# Side-chain changes in a minibinder against an Acidilobus plasmid stabilization protein

Target, a plasmid stabilization protein from Acidilobus (possibly a single domain of it): MSAYKHEAVVRESFEKTFRKLEDEVKERVRKRVEELLQGQAFWKPLRGPLRGLKATRVGKWRIIFSDKKPCVIDLLYLSPRETAYERL

Starting minibinder: HLSRRQKRLMRRIRRLIRRYRRLGKQAKNPEHRTLPVAVLYLDPSVKLSEAELEAIVANVKRHEAELKRHIREEKRNGGKGAAAQ

Here is the predicted structure of the unmutated complex.
Amino acid sequence: MSAYKHEAVVRESFEKTFRKLEDEVKERVRKRVEELLQGQAFWKPLRGPLRGLKATRVGKWRIIFSDKKPCVIDLLYLSPRETAYERL
Amino acid sequence: HLSRRQKRLMRRIRRLIRRYRRLGKQAKNPEHRTLPVAVLYLDPSVKLSEAELEAIVANVKRHEAELKRHIREEKRNGGKGAAAQ
Repeated sequence: MSAYKHEAVVRESFEKTFRKLEDEVKERVRKRVEELLQGQAFWKPLRGPLRGLKATRVGKWRIIFSDKKPCVIDLLYLSPRETAYERL
Repeated sequence: HLSRRQKRLMRRIRRLIRRYRRLGKQAKNPEHRTLPVAVLYLDPSVKLSEAELEAIVANVKRHEAELKRHIREEKRNGGKGAAAQ
């Protein structure tokens, strides 16, 4: 946290899914968020209804996020698959 | 094993986040209802140093101040012809 240049904020839907995860998966998600903040995570841009957003993988889960605002990572969704089941 | 100070800081952080959530319900713009990342670290199994906990307190307070400013701006802008609030 203290060494990062970017900051993360969390949408309520992300947090609700996160709280239901197994402890091992929670820790992997935390690590991936830290990697995103360090600019060291692999990610891909999303298409279709979530165009403009980005995804990074954690096992069978994907972190759907936005980095449009300078220095801020906005954590929107945790999804077990790409976006077809989530509404904008 | 958590120290007494770590336990106090964790209680403070939980109180601050509860207050933050209540305050966020006043915001009309959903983008202003975001939570600080600290909510991902409140699980009892996560061990954070006193310094990390102190940084989280400062971060949550900063977010609260920003949220209060957003809410004030929303009330000012959304109060066309409304009674004083």

All structures and binding effects described here are model predictions, and experiments might show something different.

## L35M+P36W+N59M

The variant L35M+P36W+N59M ranked far worse than the starting design, which remained the parent sequence. Binder Leu35, in a loop, had made a backbone hydrogen bond with target Val10 and rested against Val10 and Glu15. Its neighbor Pro36 only grazed Val10, while Asn59, in the binder's second helix, hydrogen-bonded to target Glu7.

Methionine cannot replace that side-chain hydrogen bond, and exchanging proline for tryptophan adds bulk while freeing the backbone. The variant could not be placed reliably on the target, so the responsible change was unclear.

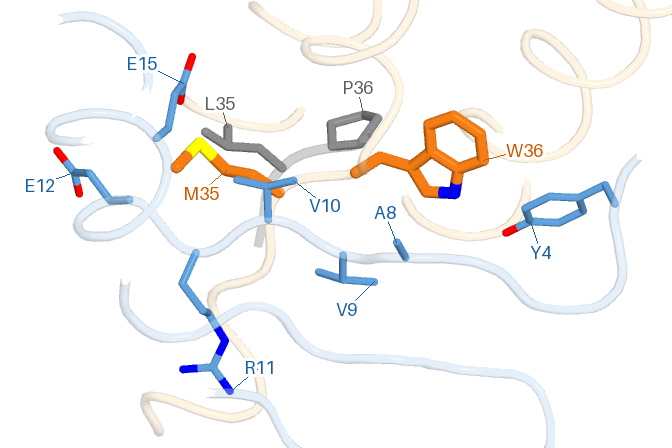
L35M and P36W near target Val10 and Glu15, with old side chains in gray, new ones in orange and target residues in blue. These views use one predicted model apiece and draw its polar contacts as dashes; the text follows the consensus of the predictions, so the two can differ.

## P36L+L40R

P36L+L40R was strongly disfavored by the calculation and gave no dependable binding geometry. In the parent sequence, loop residue Leu40 lay against target Val10, Phe14 and Phe18, with a backbone hydrogen bond to target Arg30. Arginine would bring a charge into this hydrophobic patch, close to another positive group. That was a plausible cause, although the loss of binder Pro36 may also have unsettled the loop.

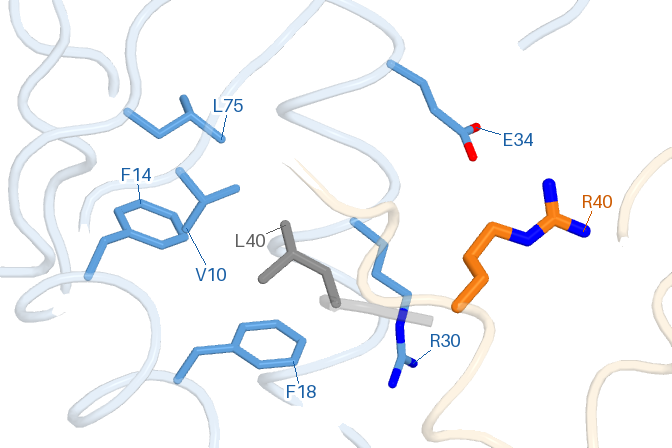
L40R, overlaid on the earlier design's pose, with target Val10, Phe14, Phe18 and Arg30.

## T34W+L40M+Y41D

The loop changes T34W+L40M+Y41D came out far behind in the prediction. Binder Thr34 had touched target Val9 and Arg11, and binder Tyr41 had leaned on target Arg30 while hydrogen-bonding to Glu34. Tryptophan may have been too large at position 34, and aspartate would leave a negative charge where the tyrosine had served an acidic partner. Methionine kept position 40 nonpolar but altered its shape. With no trustworthy model of the complex, these effects could not be separated.

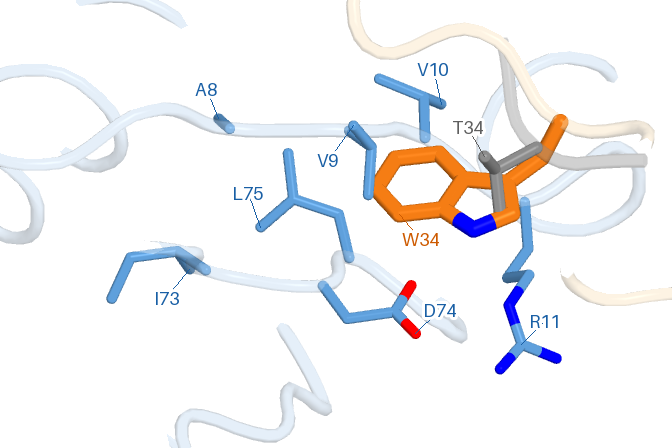
T34W, superimposed on the earlier design's pose, with target Val9, Val10 and Arg11.

## R21M+V39A

R21M+V39A was predicted to bind worse than the parent sequence. Arg21, in the binder's first helix, had formed a salt bridge with target Glu15, whereas methionine merely brushed target Glu12. In the loop, shortening Val39 to alanine removed its contacts with target Val10 and Glu15. Binder Leu35 also lost its packing against Val10. Binder Val37 gained a backbone hydrogen bond with target Ala8, apparently too little to compensate.

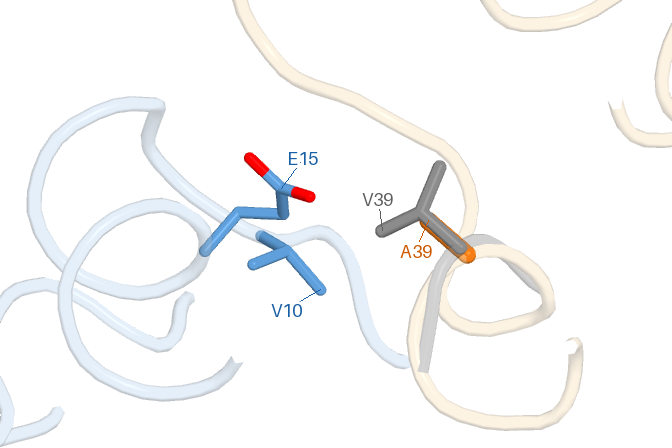
V39A beside target Val10 and Glu15.

## R21Q

On its own, R21Q scored far below the parent sequence. Glutamine kept only marginal contact with target Glu15, and the hydrogen bond from binder His63 to target Glu7 also disappeared. Arginine had carried a possible penalty, since it sat near target Arg19, yet removing its charge did not help. The salt bridge to Glu15 seemed to be worth more than that repulsion cost.

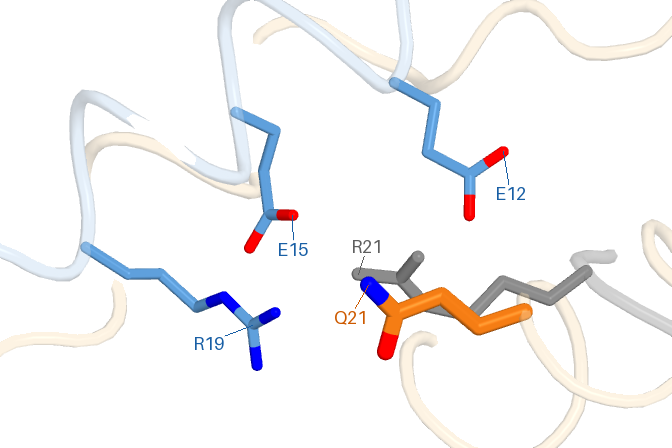
R21Q with target Glu12, Glu15 and Arg19.

## E31L+D43L

Replacing a pair of acidic loop residues, E31L+D43L, left the design ranked far worse. Binder position 31 only skimmed target Arg11, both before and after. The clearer difference lay at binder Asp43, whose salt bridge with target Lys26 became a nonpolar contact. Leucine avoided the negative charge near target Asp23, but lying along a lysine was probably a poor substitute for pairing with its charge.

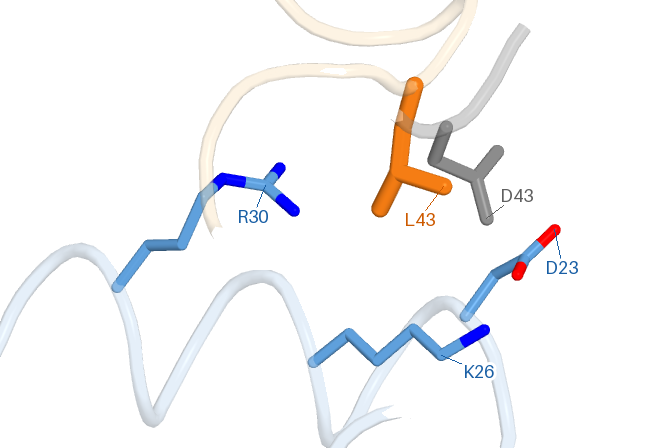
D43L among target Asp23, Lys26 and Arg30.

## V39L

V39L scored about level with the parent sequence and was not retained. The longer leucine made no consistent contact with the target, where valine had touched Val10 and Glu15, and binder His63 again lost its hydrogen bond to target Glu7. Neither interaction therefore appeared essential, which also pointed to the lost salt bridge as the likelier problem in R21Q.

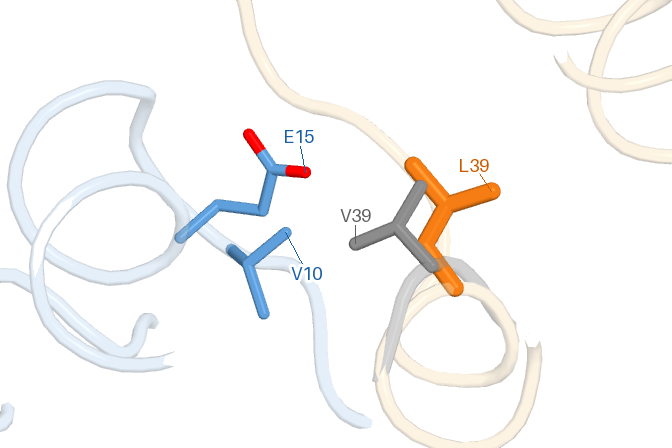
V39L next to target Val10 and Glu15.

## V37W+L40F+H63D

The calculation heavily disfavored V37W+L40F+H63D and did not settle on a credible complex. Binder Val37 had fitted against target Ala8 and Val10, near the hydrophobic patch occupied by binder Leu40. Aromatic rings at both loop positions may have overfilled this region. In the second helix, aspartate also put a negative charge where His63 had hydrogen-bonded to target Glu7.

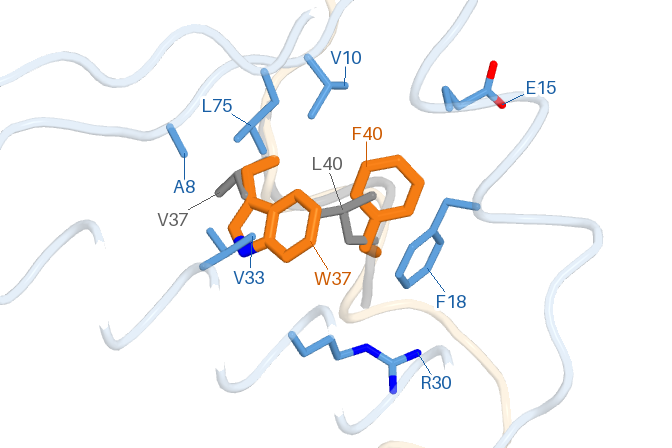
V37W and L40F with target Ala8, Val10, Phe18 and Arg30.

## V37I

V37I came out ahead in the prediction and became the new parent sequence. Isoleucine retains valine's branching next to the backbone and adds a single carbon. It stayed against target Ala8 but no longer packed against Val10, so its own contacts did not explain the gain. A subtle adjustment of the loop was one possibility.

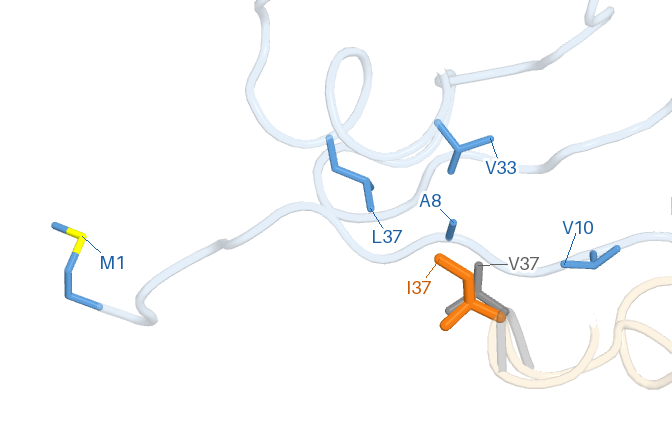
V37I with target Ala8, Val10, Val33 and Leu37.

## E31D+L35I+D43E

Although each change was conservative, E31D+L35I+D43E ranked worse than the V37I parent sequence. In that parent, binder Glu31 formed a salt bridge with target Arg11, and binder Asp43 paired with both Lys26 and Arg30 of the target.

Asp31 preserved its bridge, but the longer Glu43 held only Lys26. Ile35 kept the backbone hydrogen bond to target Val10 while losing leucine's packing against Val10 and Glu15. Contact with Val10 also shifted from binder Val39 to Ile37. The result suggested that length and branching mattered here even when charge and polarity were unchanged.

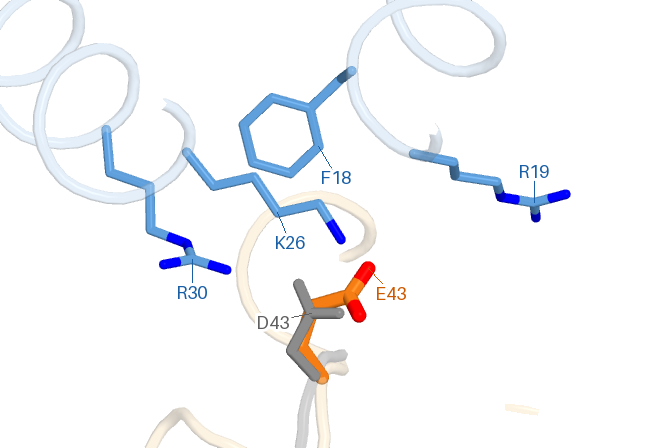
D43E with target Phe18, Arg19, Lys26 and Arg30.

## D43N

The single change D43N was predicted to bind far worse. Asparagine is nearly the same size as aspartate but neutral, and it made only glancing contact with target Asp23, Lys26 and Arg30. The salt bridges to Lys26 and Arg30 were gone. This was the clearest evidence that binder position 43 benefited from a negative charge despite the nearby Asp23.

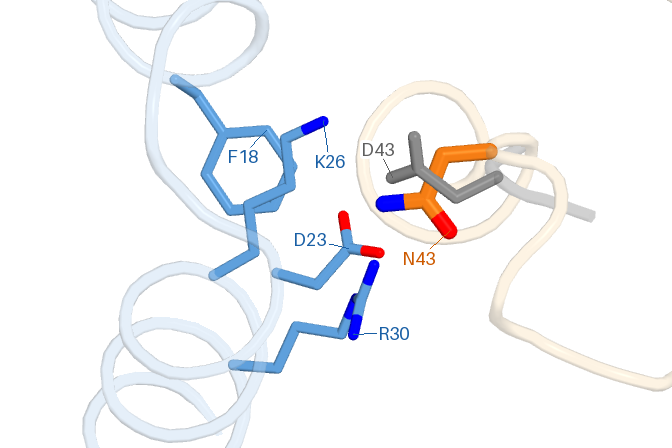
D43N with target Asp23, Lys26 and Arg30.

## L35G+L40E+D43Y

L35G+L40E+D43Y fell far behind in the prediction, and its placement on the target was uncertain. Glycine removed the binder side chain that had covered target Val10 and Glu15. Glutamate introduced a charge at the patch formed by target Phe14 and Phe18, while tyrosine removed the charge facing target Lys26 and Arg30. Any of these could have weakened the loop's hold.

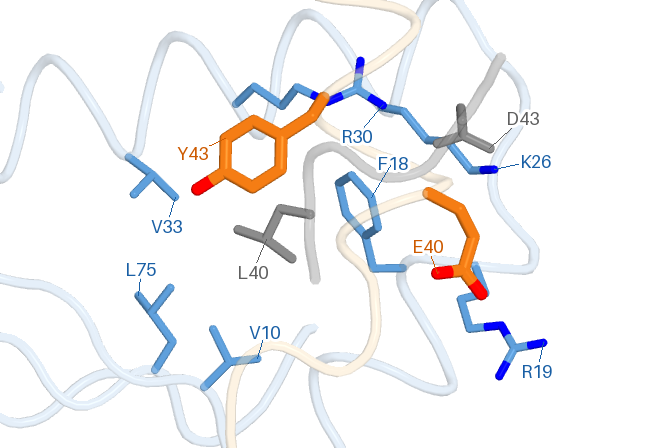
D43Y and L40E, mapped onto the earlier design's pose, with target Val10, Phe18, Lys26 and Arg30.

## T34V+I56M+A83K

The calculation favored T34V+I56M+A83K, and all three changes were carried forward. Valine resembles threonine with a methyl group in place of the hydroxyl, and it maintained the loop's contacts with target Val9 and Arg11. A nonpolar group may have suited that valine and the arginine's hydrocarbon stem. Positions 56 and 83, in the binder's second helix, had no persistent target contact before or after. The contacts thus gave no clear explanation, and no single change could be credited.

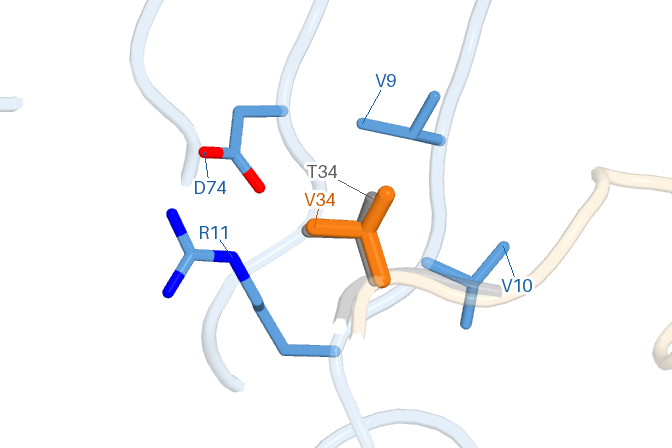
T34V with target Val9, Val10, Arg11 and Asp74.

## R21K+G24L

R21K+G24L, both in the binder's first helix, scored above the parent sequence and replaced it. Lysine preserved the salt bridge with target Glu15, though it lay near target Arg19. Leu24 reached target Glu12, which glycine had not engaged, and leucine also tends to stabilize a helix better than glycine does.

The binder loop gained contacts too: Arg33 formed a salt bridge with target Glu12, Leu35 rested against the same residue, and Pro30 made a backbone hydrogen bond to target Arg11. Binder Glu31 was no longer close to the like-charged target Asp74. This broader engagement may have produced the gain, but neither change was tested alone.

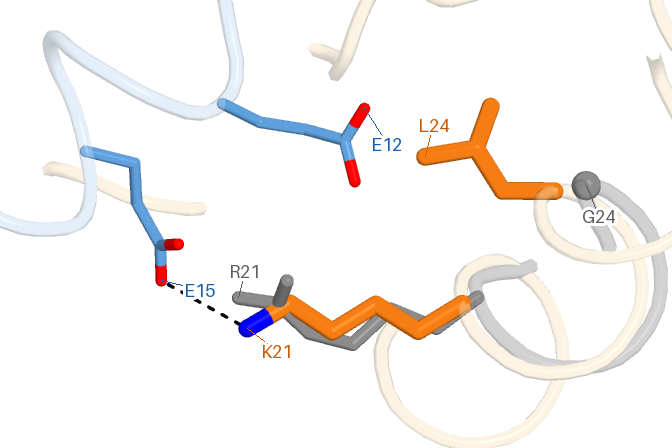
R21K and G24L with target Glu12 and Glu15.

## N59R+R62F

With N59R+R62F, predicted binding was essentially unchanged, and the parent sequence was kept. In the binder's second helix, Asn59 had hydrogen-bonded to target Glu7 and Arg62 had formed a salt bridge with it. Arg59 took over the bridge, while Phe62 made no lasting target contact. Binder Pro30 lost its hydrogen bond to target Arg11. Moving the positive charge along the helix appeared to be a roughly even trade.

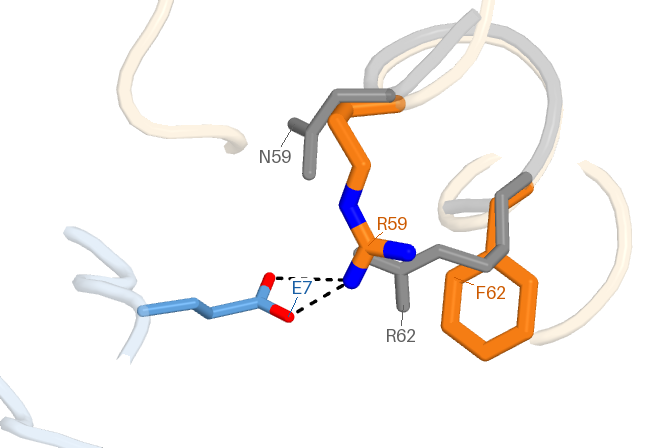
N59R and R62F near target Glu7.

## R62H

R62H ranked about the same as the parent sequence and was not adopted. Histidine, shorter than arginine and mostly neutral, gave up the salt bridge with target Glu7 and found no other regular partner. The bridge seemed to contribute little, perhaps because binder Asn59 and His63 already offered hydrogen bonds to that glutamate.

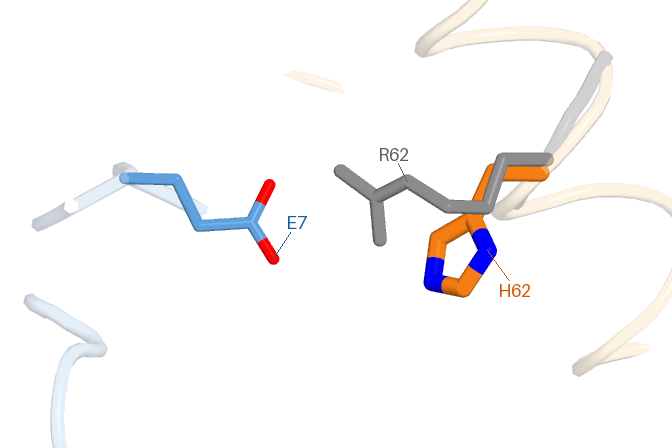
R62H near target Glu7.

## The resulting design and the target's preferences

The best design combined R21K+G24L+T34V+V37I+I56M+A83K. It ranked far better than the starting design, and its interface was predicted with confidence.

Final sequence: HLSRRQKRLMRRIRRLIRRYKRLLKQAKNPEHRVLPIAVLYLDPSVKLSEAELEAMVANVKRHEAELKRHIREEKRNGGKGAKAQ

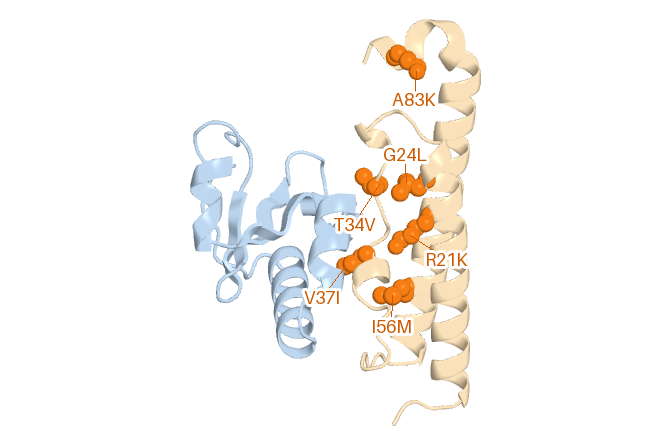
The final complex, with the target in pale blue, the binder in pale orange and side chains that differ from the start as orange spheres.

The predictions favored a binder loop of medium-sized aliphatic residues along the target's strand from Ala8 to Val10 and the adjoining helix. Binder Val34 met target Val9 and Arg11, Leu35 provided packing and a backbone hydrogen bond at Val10, and Ile37 lay against Ala8. Binder Leu40 occupied the patch of target Val10, Phe14 and Phe18, with Tyr41 beside it engaging Arg30 and Glu34. Every variant that replaced Leu40 or Pro36, or put tryptophan in the loop, lost a reliable pose, although each carried other changes as well.

Around this core, the calculations favored complementary charges: lysine or arginine at binder position 21 for target Glu15, and aspartate at position 43 for target Lys26 and Arg30. Neutralizing either was the most clearly demonstrated change to avoid. The best design also covered target Glu12 with binder Leu24 and Arg33, and paired target Arg11 with binder Glu31. The predictions were more tolerant at binder position 39, which accepted leucine, and around target Glu7, where a salt bridge could be moved or lost with little effect.